# Mutations of a nanobody directed at an Imm33 domain-containing protein

The target was an immunity protein Imm33 domain-containing protein from Actinomycetes, or possibly one domain of it. Its site consisted mainly of strand residues, together with loops and a helical segment.

Target sequence: MEFIPNAGACLATLNVINRTGVVRWMVRVPSQMPADNGWQIMSHLDTTEYLNDLANWQIVDFNDLCAIEPALIGIWDMPVGSDLQIVRDDRIRIFDTPTGREIPVEAWYVPPDKRA

Starting nanobody (VHH) sequence: QVQLVESGGGLVQPGGSLRLSCVASGFTFSSNGRSYMGWFRQAPGKEREGLSRINLVIPGLTSYSDSVKGRFTISRDNAKNTVYLQMNSLKPEDTAVYYCARIVAGYYPVEVEYYWGQGTQVTVSS

Predicted starting complex, target first:
Amino acid sequence: MEFIPNAGACLATLNVINRTGVVRWMVRVPSQMPADNGWQIMSHLDTTEYLNDLANWQIVDFNDLCAIEPALIGIWDMPVGSDLQIVRDDRIRIFDTPTGREIPVEAWYVPPDKRA
Amino acid sequence: QVQLVESGGGLVQPGGSLRLSCVASGFTFSSNGRSYMGWFRQAPGKEREGLSRINLVIPGLTSYSDSVKGRFTISRDNAKNTVYLQMNSLKPEDTAVYYCARIVAGYYPVEVEYYWGQGTQVTVSS
């Protein structure tokens, strides 16, 4: 399913892709390939050692990850340099990792077909 | 104990450049992927303003405030435990005390710890 037109590909850990863990940590870095949108999507289970092993990563379609975790739609257009965490308590909340500040829902990306 | 020592400040004319350095001790840069070094500044009568930050592990993970984007560049040398701020096209409104900081994000996003240097003065004046 396509939630975001032309969203491209990203990196995600196997714990995200296989749904062994839940999406927790998302960073956006400069991309070296045109189709790569620069997002790196990580689970709550992913330790530093796990993340340093390239065998634990795969290139995937960003829209496929949005099907796994719909909150990823909201981060789509946040700039390179973004470092975000998703928290699930009484609702879905997204935080800027280095400041601990919540990203307000008003700042979340809304796909063109969901706009009024 | 964490210590951060800034250097490279001084008096410079508008349009000039300065390169600030921050040497860190008491911790290893690459030990935690949720750690940053950052540059902040505080002008008299104003609140401390975040300027730039760099992740200590993930390559290319940097950010800049709108007030300095395109003029300032953050970089690091992990082997020297040092972070830099290259400041170009300096303006009088850049006059402030500049601080480096270690920023450590805890497991829950509501806990962020800051470790501050003592600051270095930058004055941009003709």

Residues are numbered sequentially along each chain, not by an antibody scheme. All structures and binding effects described here were computed rather than measured. Each mutant was built on, and compared with, the best design so far, termed the baseline.

## Gly33→Ala and Tyr108→Gln

The Gly33→Ala, Tyr108→Gln mutant was predicted to bind far more avidly than the starting design. In CDR1, Gly33 had only grazed target Trp25 and Thr48, whereas alanine packed against Trp25 and made a backbone hydrogen bond to Thr48. In CDR3, Gln108 gave up the tyrosine's contacts with target Val87 and Asp89. Better seating of CDR1 may have contributed, but neither mutation was tested alone. Both were carried forward.

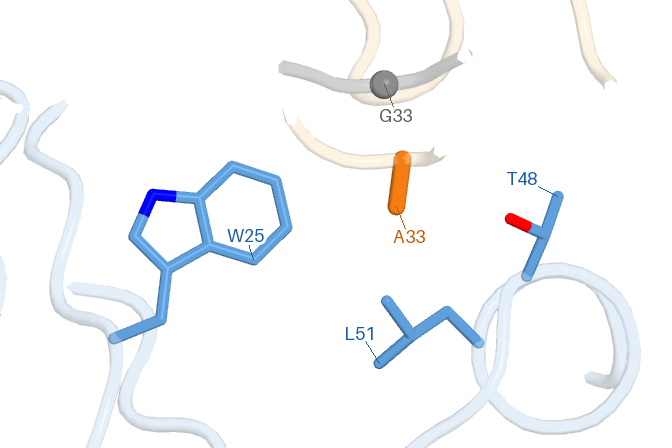
Gly33→Ala beside target Trp25, Thr48 and Leu51, with the old residue gray, the new one orange and the target's residues blue. Each close-up shows one of several predicted models, with close polar atoms joined by dashes; a bond that most other predictions lack is treated as absent in the text.

## Tyr36→Phe and Ile58→His

Tyr36→Phe with Ile58→His left the nanobody a far weaker predicted binder. Tyr36 had hydrogen-bonded to target Asp83, and Ile58 in CDR2 had rested against target Trp25. Phenylalanine lacks the hydroxyl and histidine is more polar than isoleucine, but the mutant could not be placed reliably, so these explanations remained conjecture.

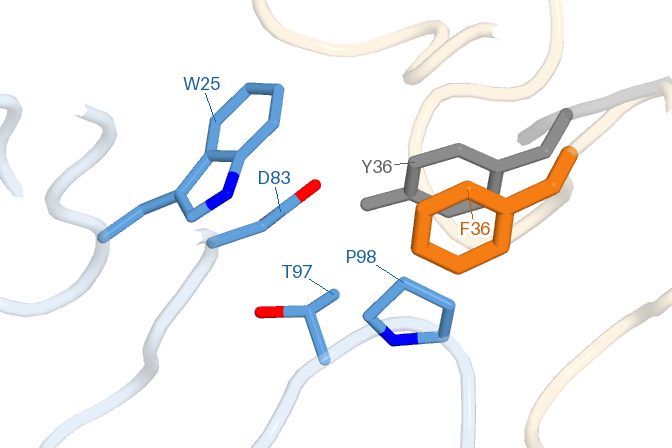
Tyr36→Phe laid onto the baseline pose, with target Trp25, Asp83, Thr97 and Pro98.

## Arg34→His

As a result of Arg34→His, predicted affinity decreased. The CDR1 arginine had lain against target Trp25, Gln85 and Thr97, while histidine reached only Trp25. The longer side chain was probably better able to span this surface.

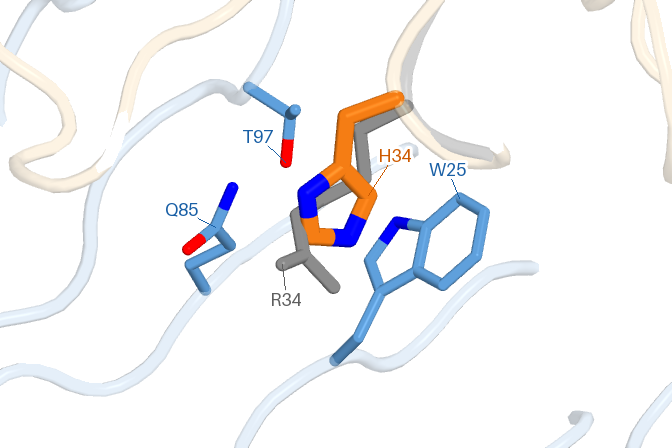
Arg34→His with target Trp25, Gln85 and Thr97.

## Pro109→Met

Benchmarked against the baseline, Pro109→Met ranked lower for predicted binding. The CDR3 proline had packed against target Val87 and Phe95, but methionine found no lasting contact. Proline restricts the backbone, so its removal may also have loosened the loop.

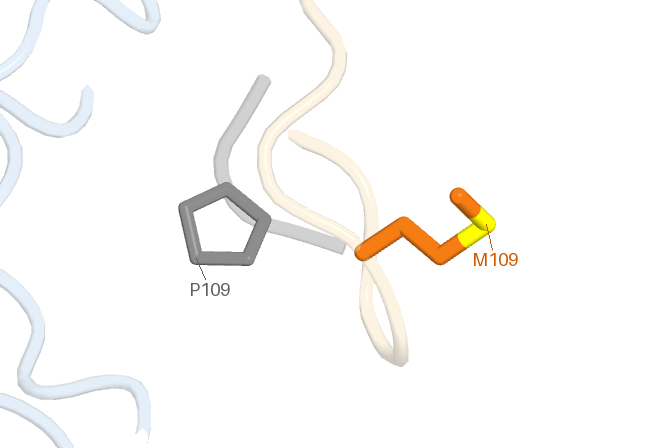
Pro109→Met, with the baseline nanobody laid onto the mutant's pose.

## Tyr36→Met

With Tyr36→Met, the complex was expected to be far less stable. Methionine still touched target Pro98 but lost the hydrogen bond to Asp83 and the packing against Asp83 and Thr97. This single mutation suggested that the site favored a ring bearing a hydrogen-bond donor for the carboxylate.

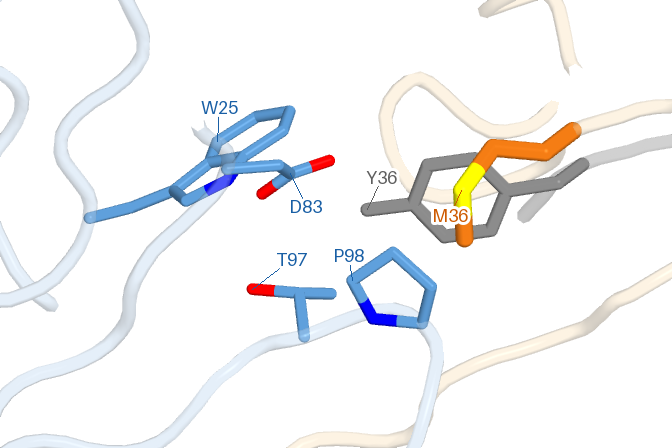
Tyr36→Met with target Trp25, Asp83, Thr97 and Pro98.

## Ser31→Arg and Tyr107→Phe

Set against the baseline, the Ser31→Arg, Tyr107→Phe mutant bound far more weakly in the prediction. Arg31 gained a backbone hydrogen bond to target Thr48, while position 107 exchanged its backbone hydrogen bond to target Arg24 for packing. Binder Ile103 and Pro109 also lost contacts, suggesting a disturbance of CDR3 that could not be assigned to either mutation.

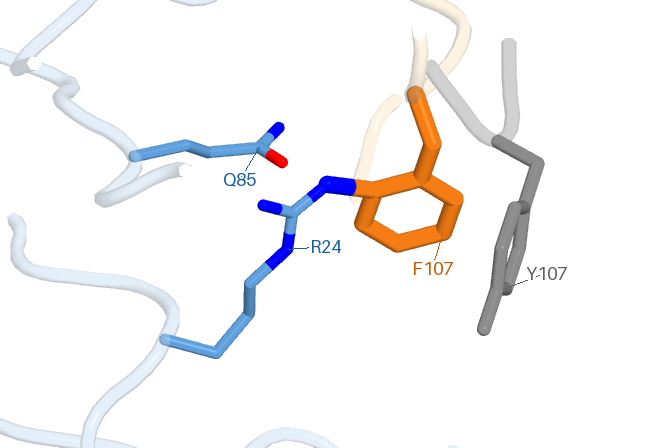
Tyr107→Phe with target Arg24 and Gln85.

## Val110→Pro

The Val110→Pro mutant was predicted to bind more avidly than the baseline. Proline kept the valine's contact with target Phe95 and added Gly100, while neighboring binder Pro109 gained target Gln85. Consecutive prolines may have stiffened CDR3 in a shape suited to this surface. The mutation joined the baseline.

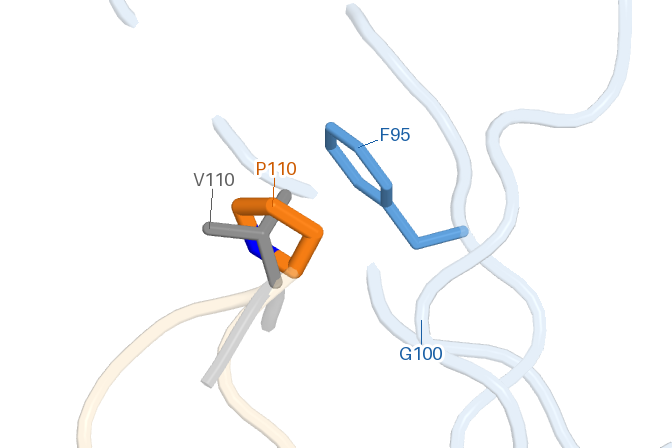
Val110→Pro with target Phe95 and Gly100.

## Gly60→Trp and Tyr114→Phe

Gly60→Trp with Tyr114→Phe made the nanobody a much weaker binder in the model. Before and after, position 60 only skimmed target Val29 and Pro30, as position 114 did Pro98. Binder Arg34 lost target Thr97, but the contacts did not explain so large a decline.

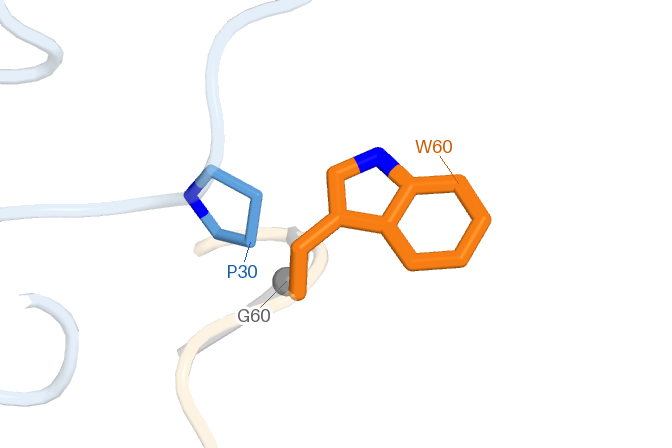
Gly60→Trp with target Pro30.

## Pro110→Leu

Following Pro110→Leu, computed affinity fell sharply. Leucine lost target Phe95 and scarcely reached Gly100, and binder Pro109 no longer met target Gln85. As both valine and leucine fared worse than proline, ring shape or backbone restraint seemed more important than hydrophobicity.

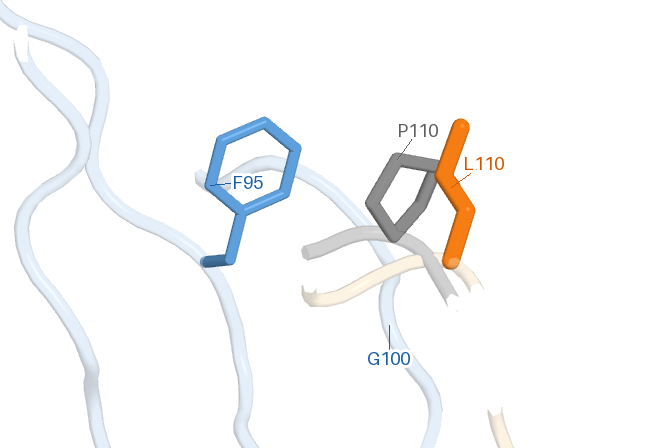
Pro110→Leu with target Phe95 and Gly100.

## Arg34→Phe and Pro109→Met

Relative to the baseline, Arg34→Phe with Pro109→Met ranked far lower for predicted binding. Phe34 removed a positive charge near target Arg24, but lost a hydrogen bond to Gln85 and contact with Thr97. Met109 this time kept the proline's contacts and added target Thr97 and Gly100. The extra packing apparently could not make up for what the two replaced residues had provided.

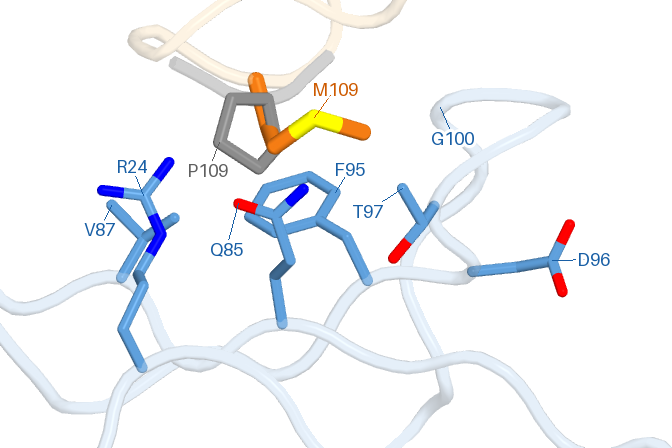
Pro109→Met with target Arg24, Gln85, Val87, Phe95, Asp96, Thr97 and Gly100.

## Val112→Phe

Once the nanobody acquired Val112→Phe, the modelled complex was far less stable. The CDR3 valine had sat against target Pro98 and Thr99. A phenyl ring may have been too bulky there, although no dependable binding pose emerged to show this.

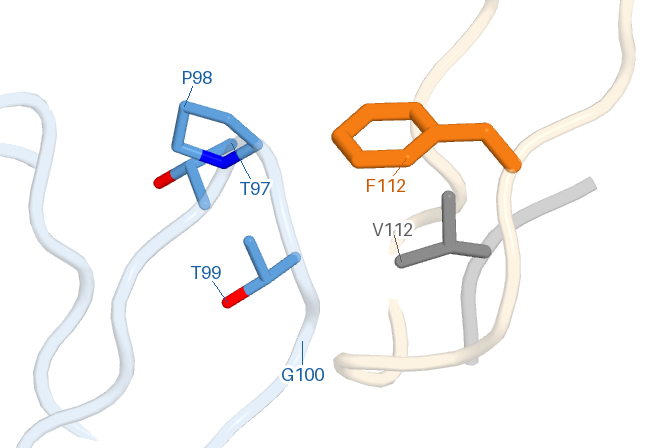
Val112→Phe with target Thr97, Pro98, Thr99 and Gly100.

## Gly60→Met and Pro110→Ala

Compared with the baseline, the Gly60→Met, Pro110→Ala mutant was predicted to bind more weakly. Position 60 stayed at the fringe of the site. Ala110 only brushed target Phe95 and Gly100, consistent with a preference for proline, although Met60 may have shared responsibility.

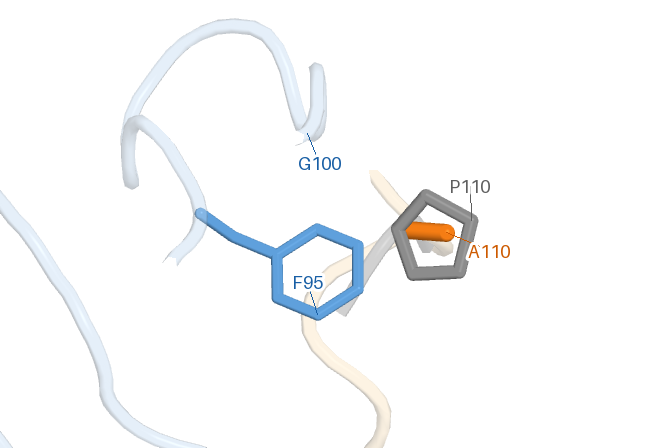
Pro110→Ala with target Phe95 and Gly100.

## Val57→Asn and Pro109→Phe

The Val57→Asn, Pro109→Phe mutant was expected to bind far less avidly than the baseline. In CDR2, polar Asn57 lost the valine's packing against target Thr48, and binder Ala33 also parted from that residue. Phe109 traded target Val87 for Thr97 and Gly100. The cost may have lain in releasing Thr48, removing the proline, or both.

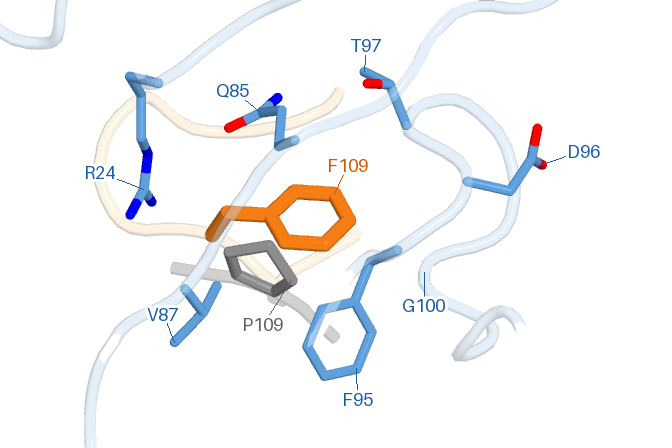
Pro109→Phe with target Arg24, Gln85, Val87, Phe95, Asp96, Thr97 and Gly100.

## Gly106→Asp and Tyr114→Leu

Gly106→Asp with Tyr114→Leu left the nanobody a stronger predicted binder. Gly106 had made no lasting contact, whereas aspartate formed a salt bridge with target Arg24. Leu114 did not engage the target. Elsewhere, CDR2 gained packing against target Trp25, Met42 and Leu51, while CDR1 shed some contacts. Charge pairing was a plausible cause, though it was not isolated. Both mutations entered the baseline.

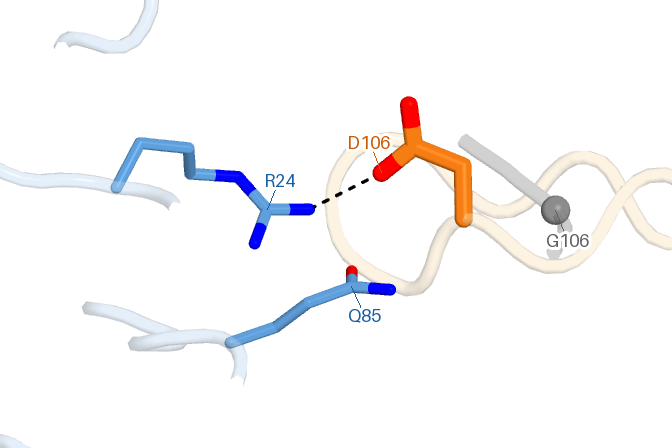
Gly106→Asp with target Arg24 and Gln85.

## Arg34→His and Ala105→Pro

As a result of Arg34→His and Ala105→Pro, predicted affinity decreased greatly. Histidine again lost target Gln85. Pro105 touched target Thr97 but lacked the alanine's backbone hydrogen bond to Gln85, perhaps because proline has no amide hydrogen. Both mutations thus removed links to the same target residue.

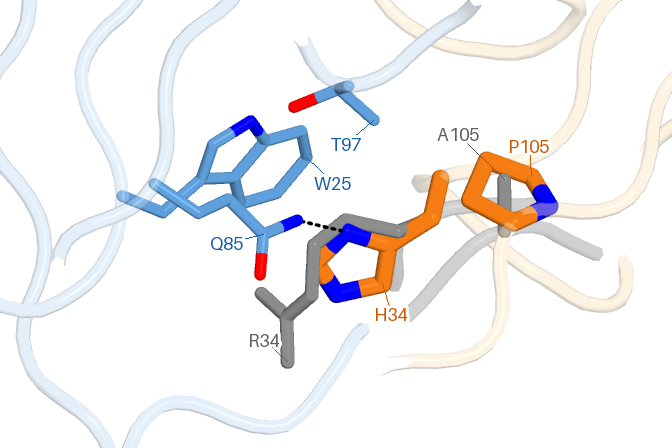
Arg34→His and Ala105→Pro with target Trp25, Gln85 and Thr97.

## Arg34→His and Pro109→Thr

Against the baseline, Arg34→His with Pro109→Thr ranked far lower for computed binding. His34 kept only target Trp25, and CDR2 lost its recently gained packing. Pro109 had no persistent contact in this baseline and threonine merely grazed target Arg24, so any effect of that mutation was probably indirect.

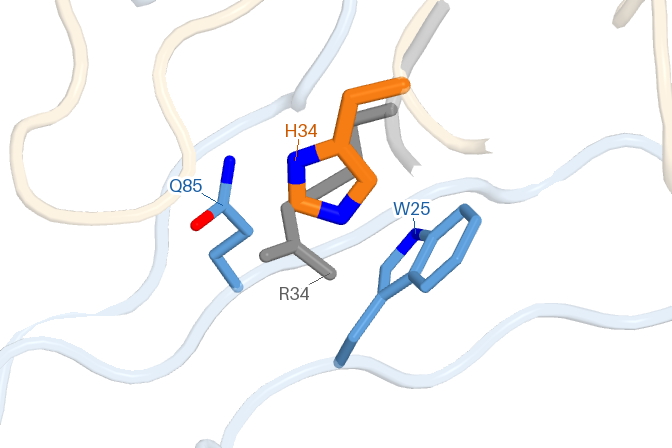
Arg34→His with target Trp25 and Gln85.

## The final design and the target's preferences

The best design combined Gly33→Ala, Gly106→Asp, Tyr108→Gln, Val110→Pro and Tyr114→Leu. It was predicted to bind far better than the starting nanobody, and its interface was modelled with confidence.

Final sequence: QVQLVESGGGLVQPGGSLRLSCVASGFTFSSNARSYMGWFRQAPGKEREGLSRINLVIPGLTSYSDSVKGRFTISRDNAKNTVYLQMNSLKPEDTAVYYCARIVADYQPPEVELYWGQGTQVTVSS

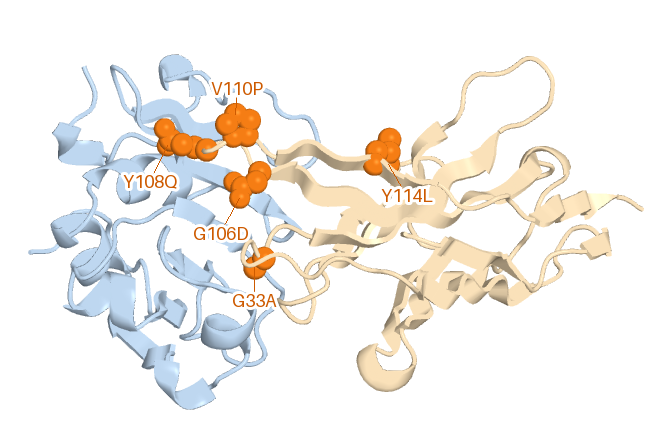
The final complex, with the target pale blue, the nanobody pale orange and the mutated side chains as orange spheres.

In CDR1, the predictions favored tyrosine at 36, hydrogen-bonded to target Asp83, and a long arginine at 34 across target Trp25 and Gln85, despite the like charge of nearby Arg24. Binder Ala33 and Asn55 also met Trp25. Aliphatic CDR2 residues extended the interface, with Val57 against target Thr48 and Leu51, Ile58 against Trp25, Met42 and Trp57, and Leu61 against Val27 and Asp83.

In CDR3, the favored design placed an acidic residue at 106 opposite target Arg24. Backbone hydrogen bonds joined Ala105 and Tyr107 to target Gln85, and Gln108 to Arg24, while Tyr107 also covered target Phe95, Thr97 and Gly100. Prolines at 109 and 110 and a compact valine at 112 were preferred where tested, although none was among the final design's main contacts, which suggested a role in loop shape.

The predictions disfavored replacing binder Arg34, Tyr36 or either of these prolines, and placing an aromatic ring at 112. Large residues at 60 and proline at 105 also fared poorly, though only paired mutations tested them. Added hydrophobic contact alone did not ensure better predicted binding.